Designing a minibinder against ribosome-binding factor A

The target is bacterial ribosome-binding factor A, possibly a single domain of it: MRFKRSEKVGDLIREEVSQILIRELKDPRIGFITITRVAVSDDLRAAKIYYSVFGGEREKEESFKGLESAKGYIKRELGRRVRLKYMPDITFVFDDSLEYSSHIEELLRGIKEKDGDG

The starting design is an 87-residue minibinder: SLEQEVLEALPPGFLEMRITDASLRLMSDETLEMSLEALKVIYKVYKESPDQSPFNKKQIKLAKEHIKLTKKIIKENKKEKKKKGGQ

Structure prediction before any mutation:
């Protein structure tokens, strides 16, 4: 298996952004969020950061607002943590492959029905 | 099991996420209730596990803390609805 530089940079960004979200950001609009993958362009100038959110439409909207508000901070922290000639332009993209929240809701419903009067 | 499937379906680091009172207050009632139920399942899975590692003990502690906080916010939201309009 061959690893492109863009793929290695993407994995690094995913790891570092995940840590920034867990430990650094204090914006309450950012809820239960995970970074699912990062796609970096071949020229390393653009990065799409895919994320998913636990909850419904309100949580999605608030988390996006929080991420966009924090984009400058995230970009600066990435620059300190990831040594790149250029810091790529960052775009946050909701990961619509997502049955994430729906899947958990379905599982919880199944547990309730198994336990009795559902 | 369905309980194990819940644990595996949650975001990596779900219990380590920095979820505060303010974050929980922005969540819908439906999301708060679903989160509470997921947390109870996670707690049960780790508590019933024979694994006594520091990692497992940490997960149990975090789940308890998050359950307590989430219950607090749900209770407060119910009080606020009662004051505003009576149900």
């Amino acid at each position: 298996m061959r690893f492109k530089r863009s793929e290695k940079v993407g994995d690094l960004i995913r790891e570092e952004v995940s840590q920034i979200l867990i430990r650094e950001l204090k914006d309450p609009r950012i809820g239960f969020i995970t970074i699912t993958r990062v796609a970096v362009s071949d020229d390393l100038r653009a990065a799409k950061i895919y994320y998913s959110v636990f909850g419904g439409e309100r949580e999605k909207e608030e988390s996006f607002k929080g991420l966009e508000s924090a984009k400058g901070y995230i970009k600066r922290e990435l620059g300190r943590r990831v040594r790149l000639k250029y810091m790529p332009d960052i775009t946050f993209v909701f990961d619509d492959s997502l049955e994430y929240s729906s899947h958990i809701e379905e599982l919880l419903r199944g547990i309730k029905e198994k336990d009795g009067d559902g | 099991s369905l309980e194990q499937e819940v644990l595996e379906a949650l975001p990596p680091g779900f219990l380590e996420m920095r979820i505060t009172d303010a974050s929980l207050r922005l969540m819908s009632d439906e999301t708060l209730e679903m989160s509470l139920e997921a947390l109870k399942v996670i707690y049960k899975v780790y508590k019933e596990s024979p694994d006594q590692s520091p990692f497992n003990k940490k997960q149990i502690k975090l789940a308890k803390e998050h359950i307590k906080l989430t219950k607090k916010i749900i209770k407060e939201n119910k009080k606020e609805k009662k004051k505003k309009g009576g149900q």

The site has three parts. A target loop running from Leu25 to Phe32 exposes Pro28, the Phe32 ring and a stretch of backbone. Beside it lie Phe54, Gly55 and the start of a helix carrying Arg58 and Glu59. Finally, a helical stretch from Tyr100 to Asp115 offers the hydrophobic side chains Ile104, Leu107, Leu108 and Ile111 among charged neighbours. The binder lays its first helix along that stretch, crosses Phe54 and Phe32 with a long loop, sets its second helix against Pro28, and returns past Phe54 to Ile111 with its third.

All structures and binding outcomes here come from computation, not experiment. Each variant is built on the current lead and compared with it, beginning with the starting design.

1. For the S35M variant, predicted affinity stays about level with the current lead. Ser35, on the binder's third helix, sits against target Phe54, and the longer methionine keeps that contact while reaching target Phe32. A flexible thioether is a reasonable partner for aromatic rings, but binder Ile19 also comes away from target Gly31, and there is no net benefit. The lead is unchanged.

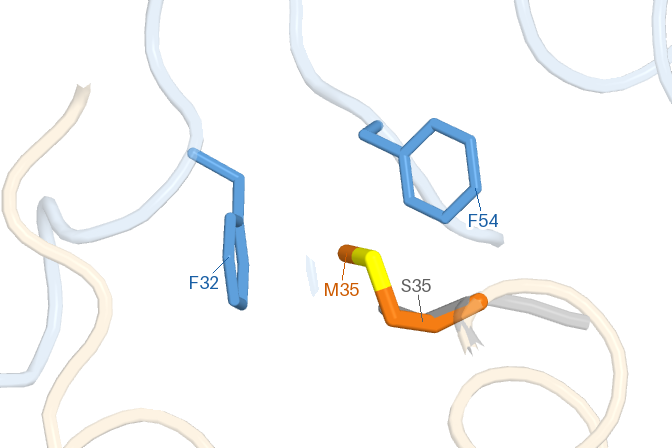
S35M beside target Phe32 and Phe54, with the old side chain in gray, the new one in orange and target residues in blue. Throughout, dashed lines are the polar contacts of just the one model drawn; the text counts only contacts that most of the models share.

2. R18S is predicted to be roughly binding-neutral. Arg18, in the binder's long loop, hydrogen-bonds to the backbone of target Arg23 but also brings its positive charge close to target Lys26. Serine gives up both and only grazes target Ile22, while binder Met34 picks up target Ser101. The lost bond and the relieved repulsion may cancel. Arginine stays.

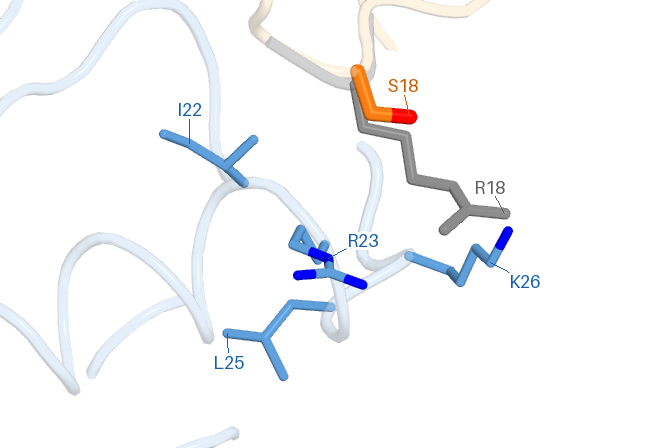
R18S with target Ile22, Arg23, Leu25 and Lys26.

3. The computed outcome of E5F+M34S for engagement of the target is a large loss. In the lead, Glu5 on the first helix rests on target Leu107, and Met34 on the third spans target Phe54 and Glu105. The variant cannot be placed reliably on the target, so there are no new contacts to read. Serine is too short to fill the methionine's space, which is a plausible cause, but this pair cannot exclude an effect of the phenylalanine. Both edits are dropped.

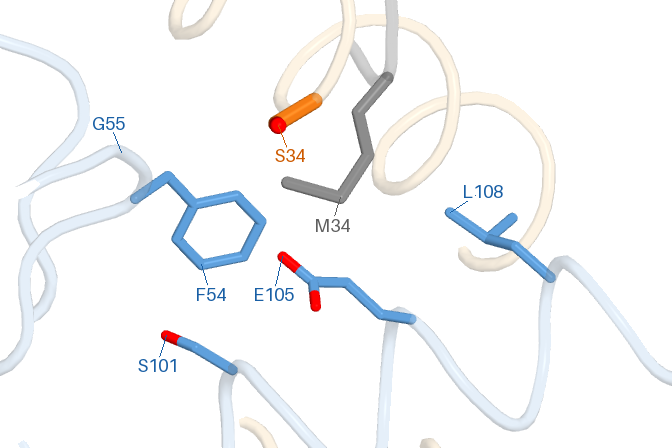
M34S with target Phe54, Gly55, Ser101, Glu105 and Leu108.

4. S23K makes predicted binding stronger. Ser23, on the binder's second helix, touches target Pro28 and hydrogen-bonds to its backbone. Lysine still covers Pro28, extends to target Phe32 and bonds to the backbone of target Ile30 instead. The gain probably comes from combining a long aliphatic stem, which suits those rings, with a donor at the tip. It comes despite binder Leu10 leaving target Ile104 and binder Ile19 leaving target Gly31. This variant becomes the current lead.

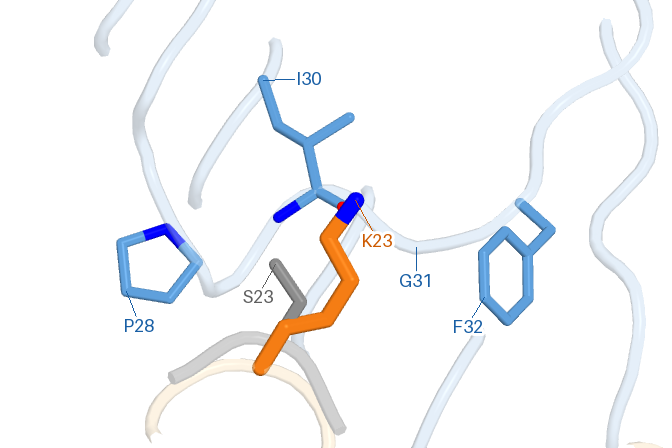
S23K with target Pro28, Ile30, Gly31 and Phe32.

5. Versus the current lead, K44R is expected to bind about equally well. Lys44, farther along the third helix, has no persistent contact with the target. Arginine forms a salt bridge with target Asp115, while binder Glu37 loses touch with target Lys112. An ion pair at the rim of an interface competes with water, which may be why it buys so little. The edit is not kept.

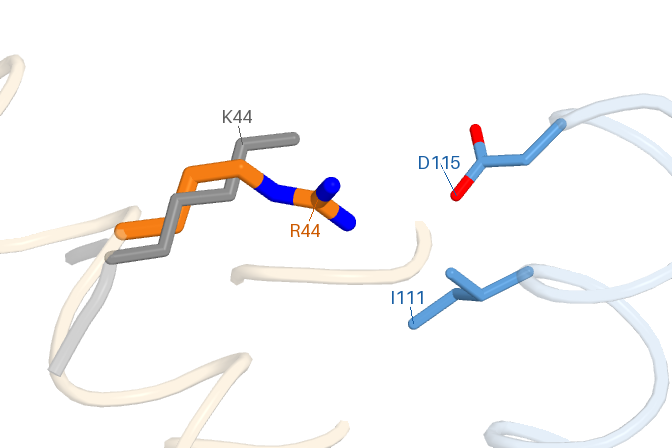
K44R with target Ile111 and Asp115.

6. For the G13F+E37D variant, modelled affinity is essentially unchanged. Gly13 in the binder's loop only brushes target Ile22, whereas phenylalanine settles against it. On the third helix, Glu37 lies across target Leu108 and Lys112; aspartate keeps Leu108 and forms a salt bridge with Lys112. Both look chemically sensible, yet together they bring no advantage, and the lead stands.

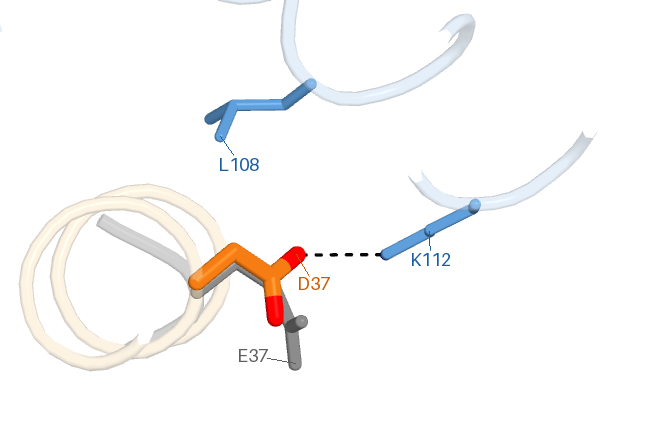
E37D with target Leu108 and Lys112.

7. M34Q is a large loss for predicted binding. The contacts of binder Met34 with target Phe54 and Glu105 give way to a complex with no dependable pose. Glutamine is nearly as long as methionine, so length alone is not enough: the position appears to need a nonpolar side chain beside the Phe54 ring. That reading also fits the earlier variant carrying serine here. Methionine stays.

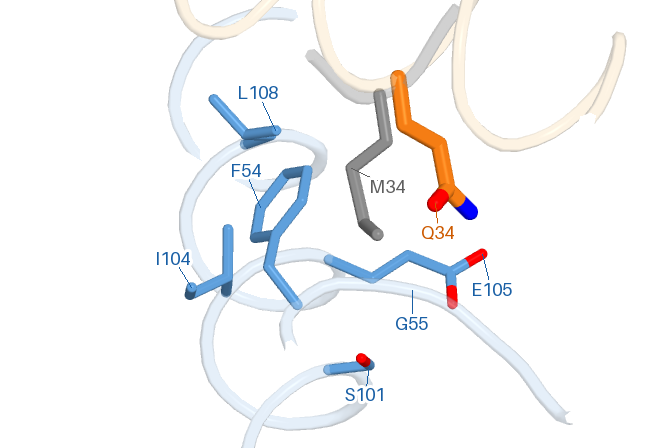
M34Q, overlaid on the lead's pose, with target Phe54, Gly55, Ser101, Ile104, Glu105 and Leu108.

8. The predicted outcome of A9L+E37W is no real change. Ala9, at the end of the first helix, makes a backbone hydrogen bond to target Tyr100, and leucine keeps it while adding contact with target His103 and Ile104. Tryptophan at binder position 37 holds on to target Lys112 but gives up target Leu108, which binder Ala38 now meets. Binder Glu30 also ends up near the like-charged target Glu105. Gains and costs may offset each other, and neither edit is kept.

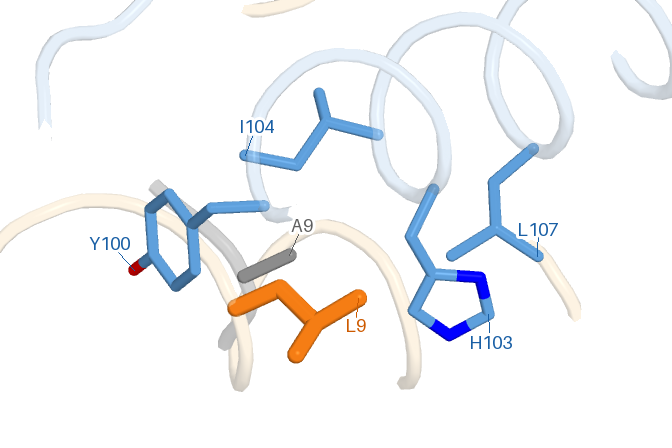
A9L with target Tyr100, His103, Ile104 and Leu107.

9. L26K+A38N makes computed binding much weaker. Leu26, on the binder's second helix, lies against target Pro28 and Arg29, and its backbone bonds to target Arg58. Binder Ala38 is only just in reach of target Leu108. The variant has no well-defined bound arrangement. Lysine would put a positive charge among arginines, and asparagine a polar group beside a leucine, so either could be responsible. Both are discarded.

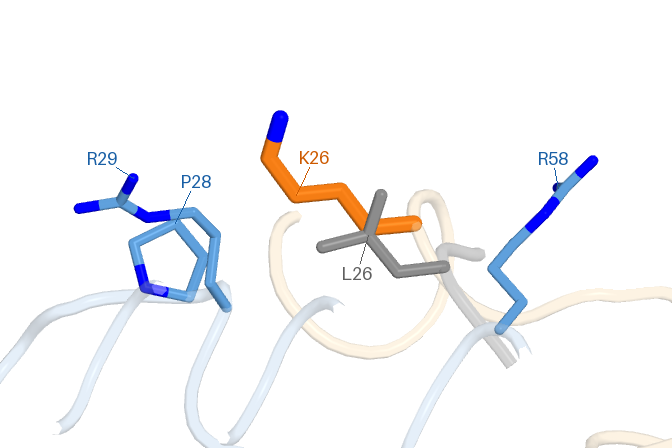
L26K with target Pro28, Arg29 and Arg58.

10. Versus the current lead, A22D+L26F is predicted to bind worse. Both edits are on the second helix, and both loosen its hold on target Pro28. Aspartate barely reaches the ring that binder Ala22 sat against, and phenylalanine leaves it for target Arg29 and Glu62, keeping the backbone bond to target Arg58. Binder Leu10 gains a backbone bond to target Tyr100, but binder Glu30 approaches target Glu105. Uncovering the proline may explain the loss, though the blame cannot be divided. The lead stands.

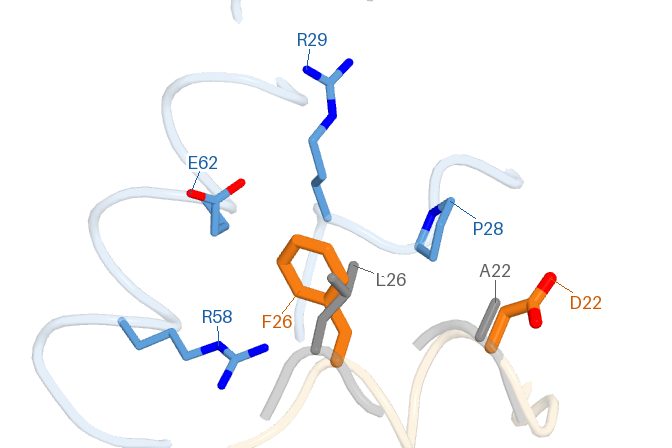
A22D+L26F with target Pro28, Arg29, Arg58 and Glu62.

11. For the K23V variant, predicted affinity falls. Valine touches target Pro28, Gly31 and Phe32 but cannot make the lysine's hydrogen bond to the backbone of target Ile30. The binder's first helix and loop also rearrange: Ala9, Leu10 and Phe14 lose their links to target Tyr100, Phe54 and Phe32 respectively, while Leu10 and Pro11 pick up target Ile104 and Thr34. Taken with the serine result, this suggests that position 23 wants both reach and a donor. Lysine stays.

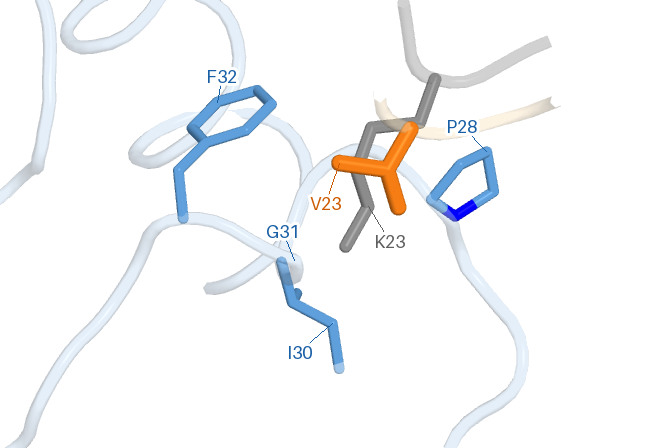
K23V with target Pro28, Ile30, Gly31 and Phe32.

12. M17Q+I19N is a large gain for modelled binding. In the binder's loop, Met17 touches target Ile22 and Phe32, and Ile19 touches Phe32. Glutamine retains only Phe32, while asparagine lies against target Lys26 and hydrogen-bonds to its backbone. Binder Arg18 now meets target Arg23 and bonds to its backbone, and binder Pro11 reaches target Phe54, although binder Lys23 leaves Phe32. The exposed main chain here seems better served by polar partners than by hydrophobic ones, but neither edit is tested alone. Both pass into the new lead.

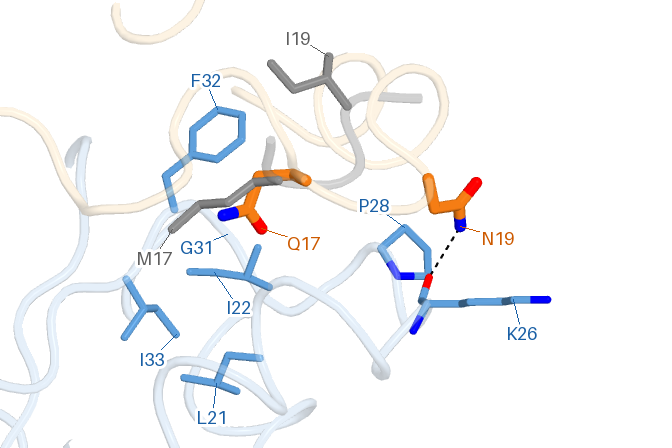
M17Q+I19N with target Leu21, Ile22, Lys26, Pro28, Gly31, Phe32 and Ile33.

13. The computed outcome of G13D+T20N is a large loss. Aspartate presses against target Ile22, which binder Gly13 hardly reached, and asparagine skims target Lys26 where binder Thr20 had no lasting contact. Binder Pro11 lifts off target Phe32 and Phe54, and binder Pro12 off target Thr34. New contacts from binder Leu10 to target Ile104 and binder Glu37 to target Lys112 do not compensate. Since the variant with phenylalanine at 13 was tolerated, charge beside the isoleucine is a likelier problem than bulk, though T20N may contribute. Neither is kept.

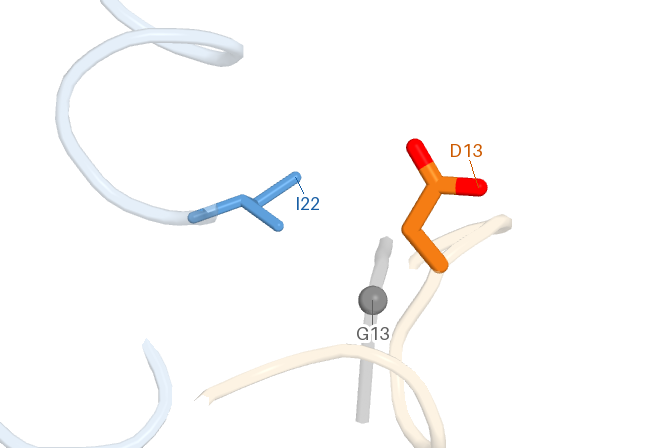
G13D with target Ile22.

14. G13D+A22D makes predicted binding weaker. Asp13 again meets target Ile22, and Asp22 keeps the alanine's contact with target Pro28. Binder Pro11 and Pro12 again lose target Phe54 and Thr34, and binder Glu37 parts from target Lys112. The same loop disturbance in both G13D variants points toward that edit, without isolating it. The lead is unchanged.

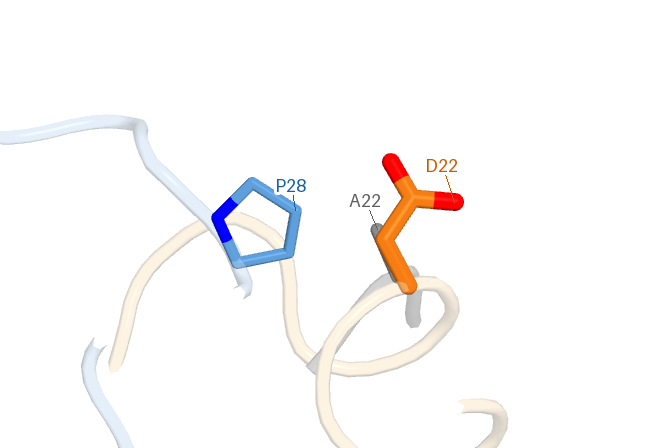
A22D with target Pro28.

15. Versus the current lead, A22D+S35M is predicted to bind better. Asp22 stays against target Pro28, and Met35 bridges target Phe32 and Phe54 where serine met only Phe54. Binder Lys23 regains Phe32 and binder Ala38 reaches Phe54, while binder Pro11 loses Phe54 and binder Met27 loses target Glu59. Fuller cover of the aromatic rings may help, but S35M alone was neutral in the starting design, and A22D lost ground with other partners. The credit belongs to the pair in this setting, and both join the lead.

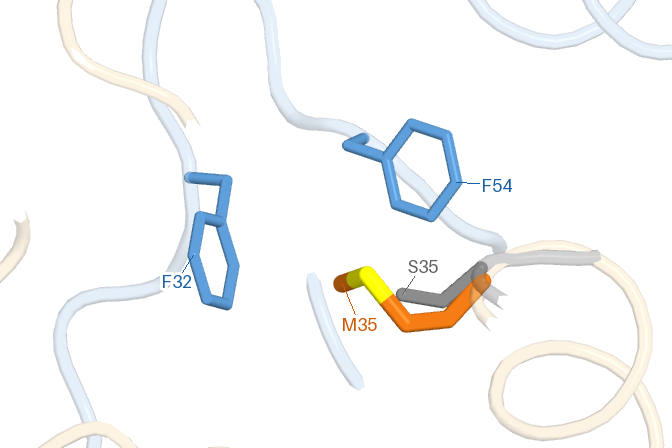
S35M with target Phe32 and Phe54.

16. For the D22Q variant, expected affinity falls. Glutamine contacts target Pro28 just as aspartate does; elsewhere, binder Met27 regains target Glu59 and binder Pro12 loses target Ile22. These contacts do not really explain the result. A short acidic residue might suit the start of the binder's helix, or the nearby target Lys26 and Arg29, but no salt bridge is seen. Aspartate stays.

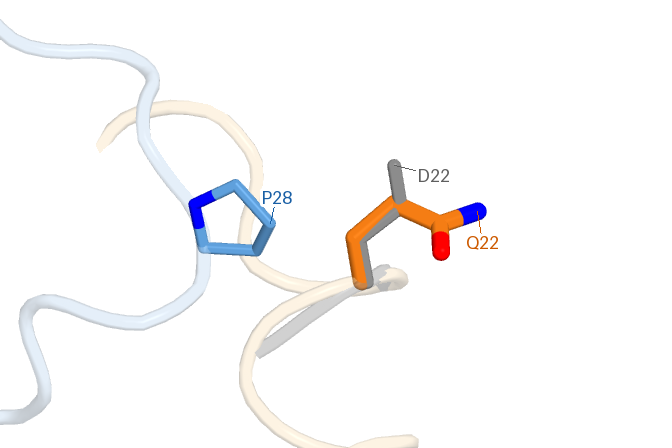
D22Q with target Pro28.

17. E5Q+A9V is a predicted loss for binding. On the first helix, glutamine keeps the glutamate's contact with target Leu107. Valine engages target His103 and Ile104 and makes a backbone bond to target Tyr100, all of which Ala9 only skirts in this lead. The contacts give no reason for the loss. Leucine made similar contacts in a neutral variant, so valine's poorer fit to a helix, or the missing charge at position 5, may matter. Both edits are dropped.

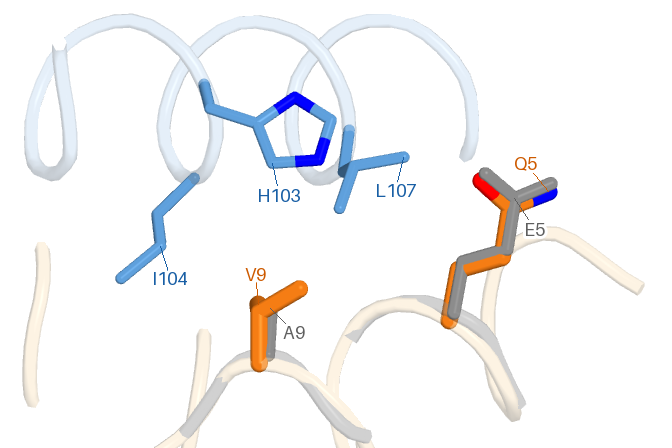
E5Q+A9V with target His103, Ile104 and Leu107.

18. The modelled outcome of E37D+V41I is little or no change. Asp37 again keeps target Leu108 and forms a salt bridge with target Lys112. Isoleucine sits against target Ile111 as binder Val41 did, and binder Met27 recovers target Glu59. As before, an ion pair at this edge comes with no evident benefit, and the extra carbon finds no new partner. The lead stands.

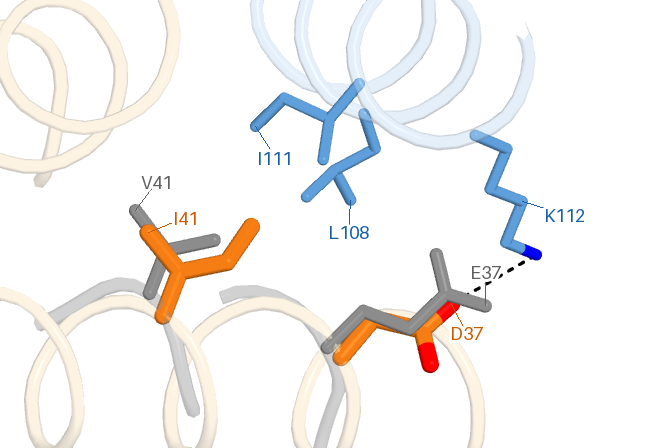
E37D+V41I with target Leu108, Ile111 and Lys112.

The best design overall is variant 15, carrying M17Q+I19N+A22D+S23K+S35M. It is predicted to bind far better than the start, with a confidently modelled interface: SLEQEVLEALPPGFLEQRNTDDKLRLMSDETLEMMLEALKVIYKVYKESPDQSPFNKKQIKLAKEHIKLTKKIIKENKKEKKKKGGQ

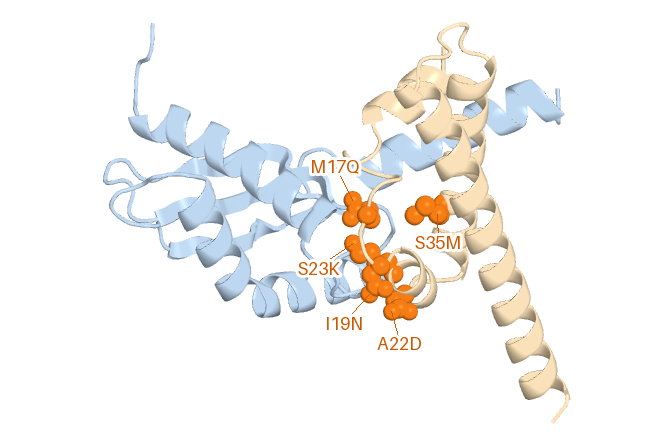
The final complex, with the target in pale blue, the binder in pale orange and side chains that differ from the start as orange spheres.

The predictions favor a binder that covers the target's Phe32 and Phe54 with nonpolar groups. Methionine at binder position 34 has the clearest support, joined by Leu10, Pro11, Phe14, Met27, Met35 and Ala38. Along the target's loop they favor side chains that bond to exposed backbone: binder Lys23 to target Ile30, and binder Asn19, introduced with Gln17, to target Lys26. Target Pro28 stays covered by binder Lys23, Leu26 and Asp22, the last preferred to glutamine. Binder Ser28 and Thr31 bond to target Glu59, and binder Leu2, Val6 and Val41 line the target's Leu107, Leu108 and Ile111, though most of these positions are never varied.

The predictions argue against a polar residue at binder position 34 and against valine in place of Lys23. Less firmly, since the edits came in pairs, they disfavor aspartate at 13 and lysine or phenylalanine at 26. Added salt bridges to target Lys112 or Asp115, and extra bulk against the target's C-terminal helix, bring no predicted gain.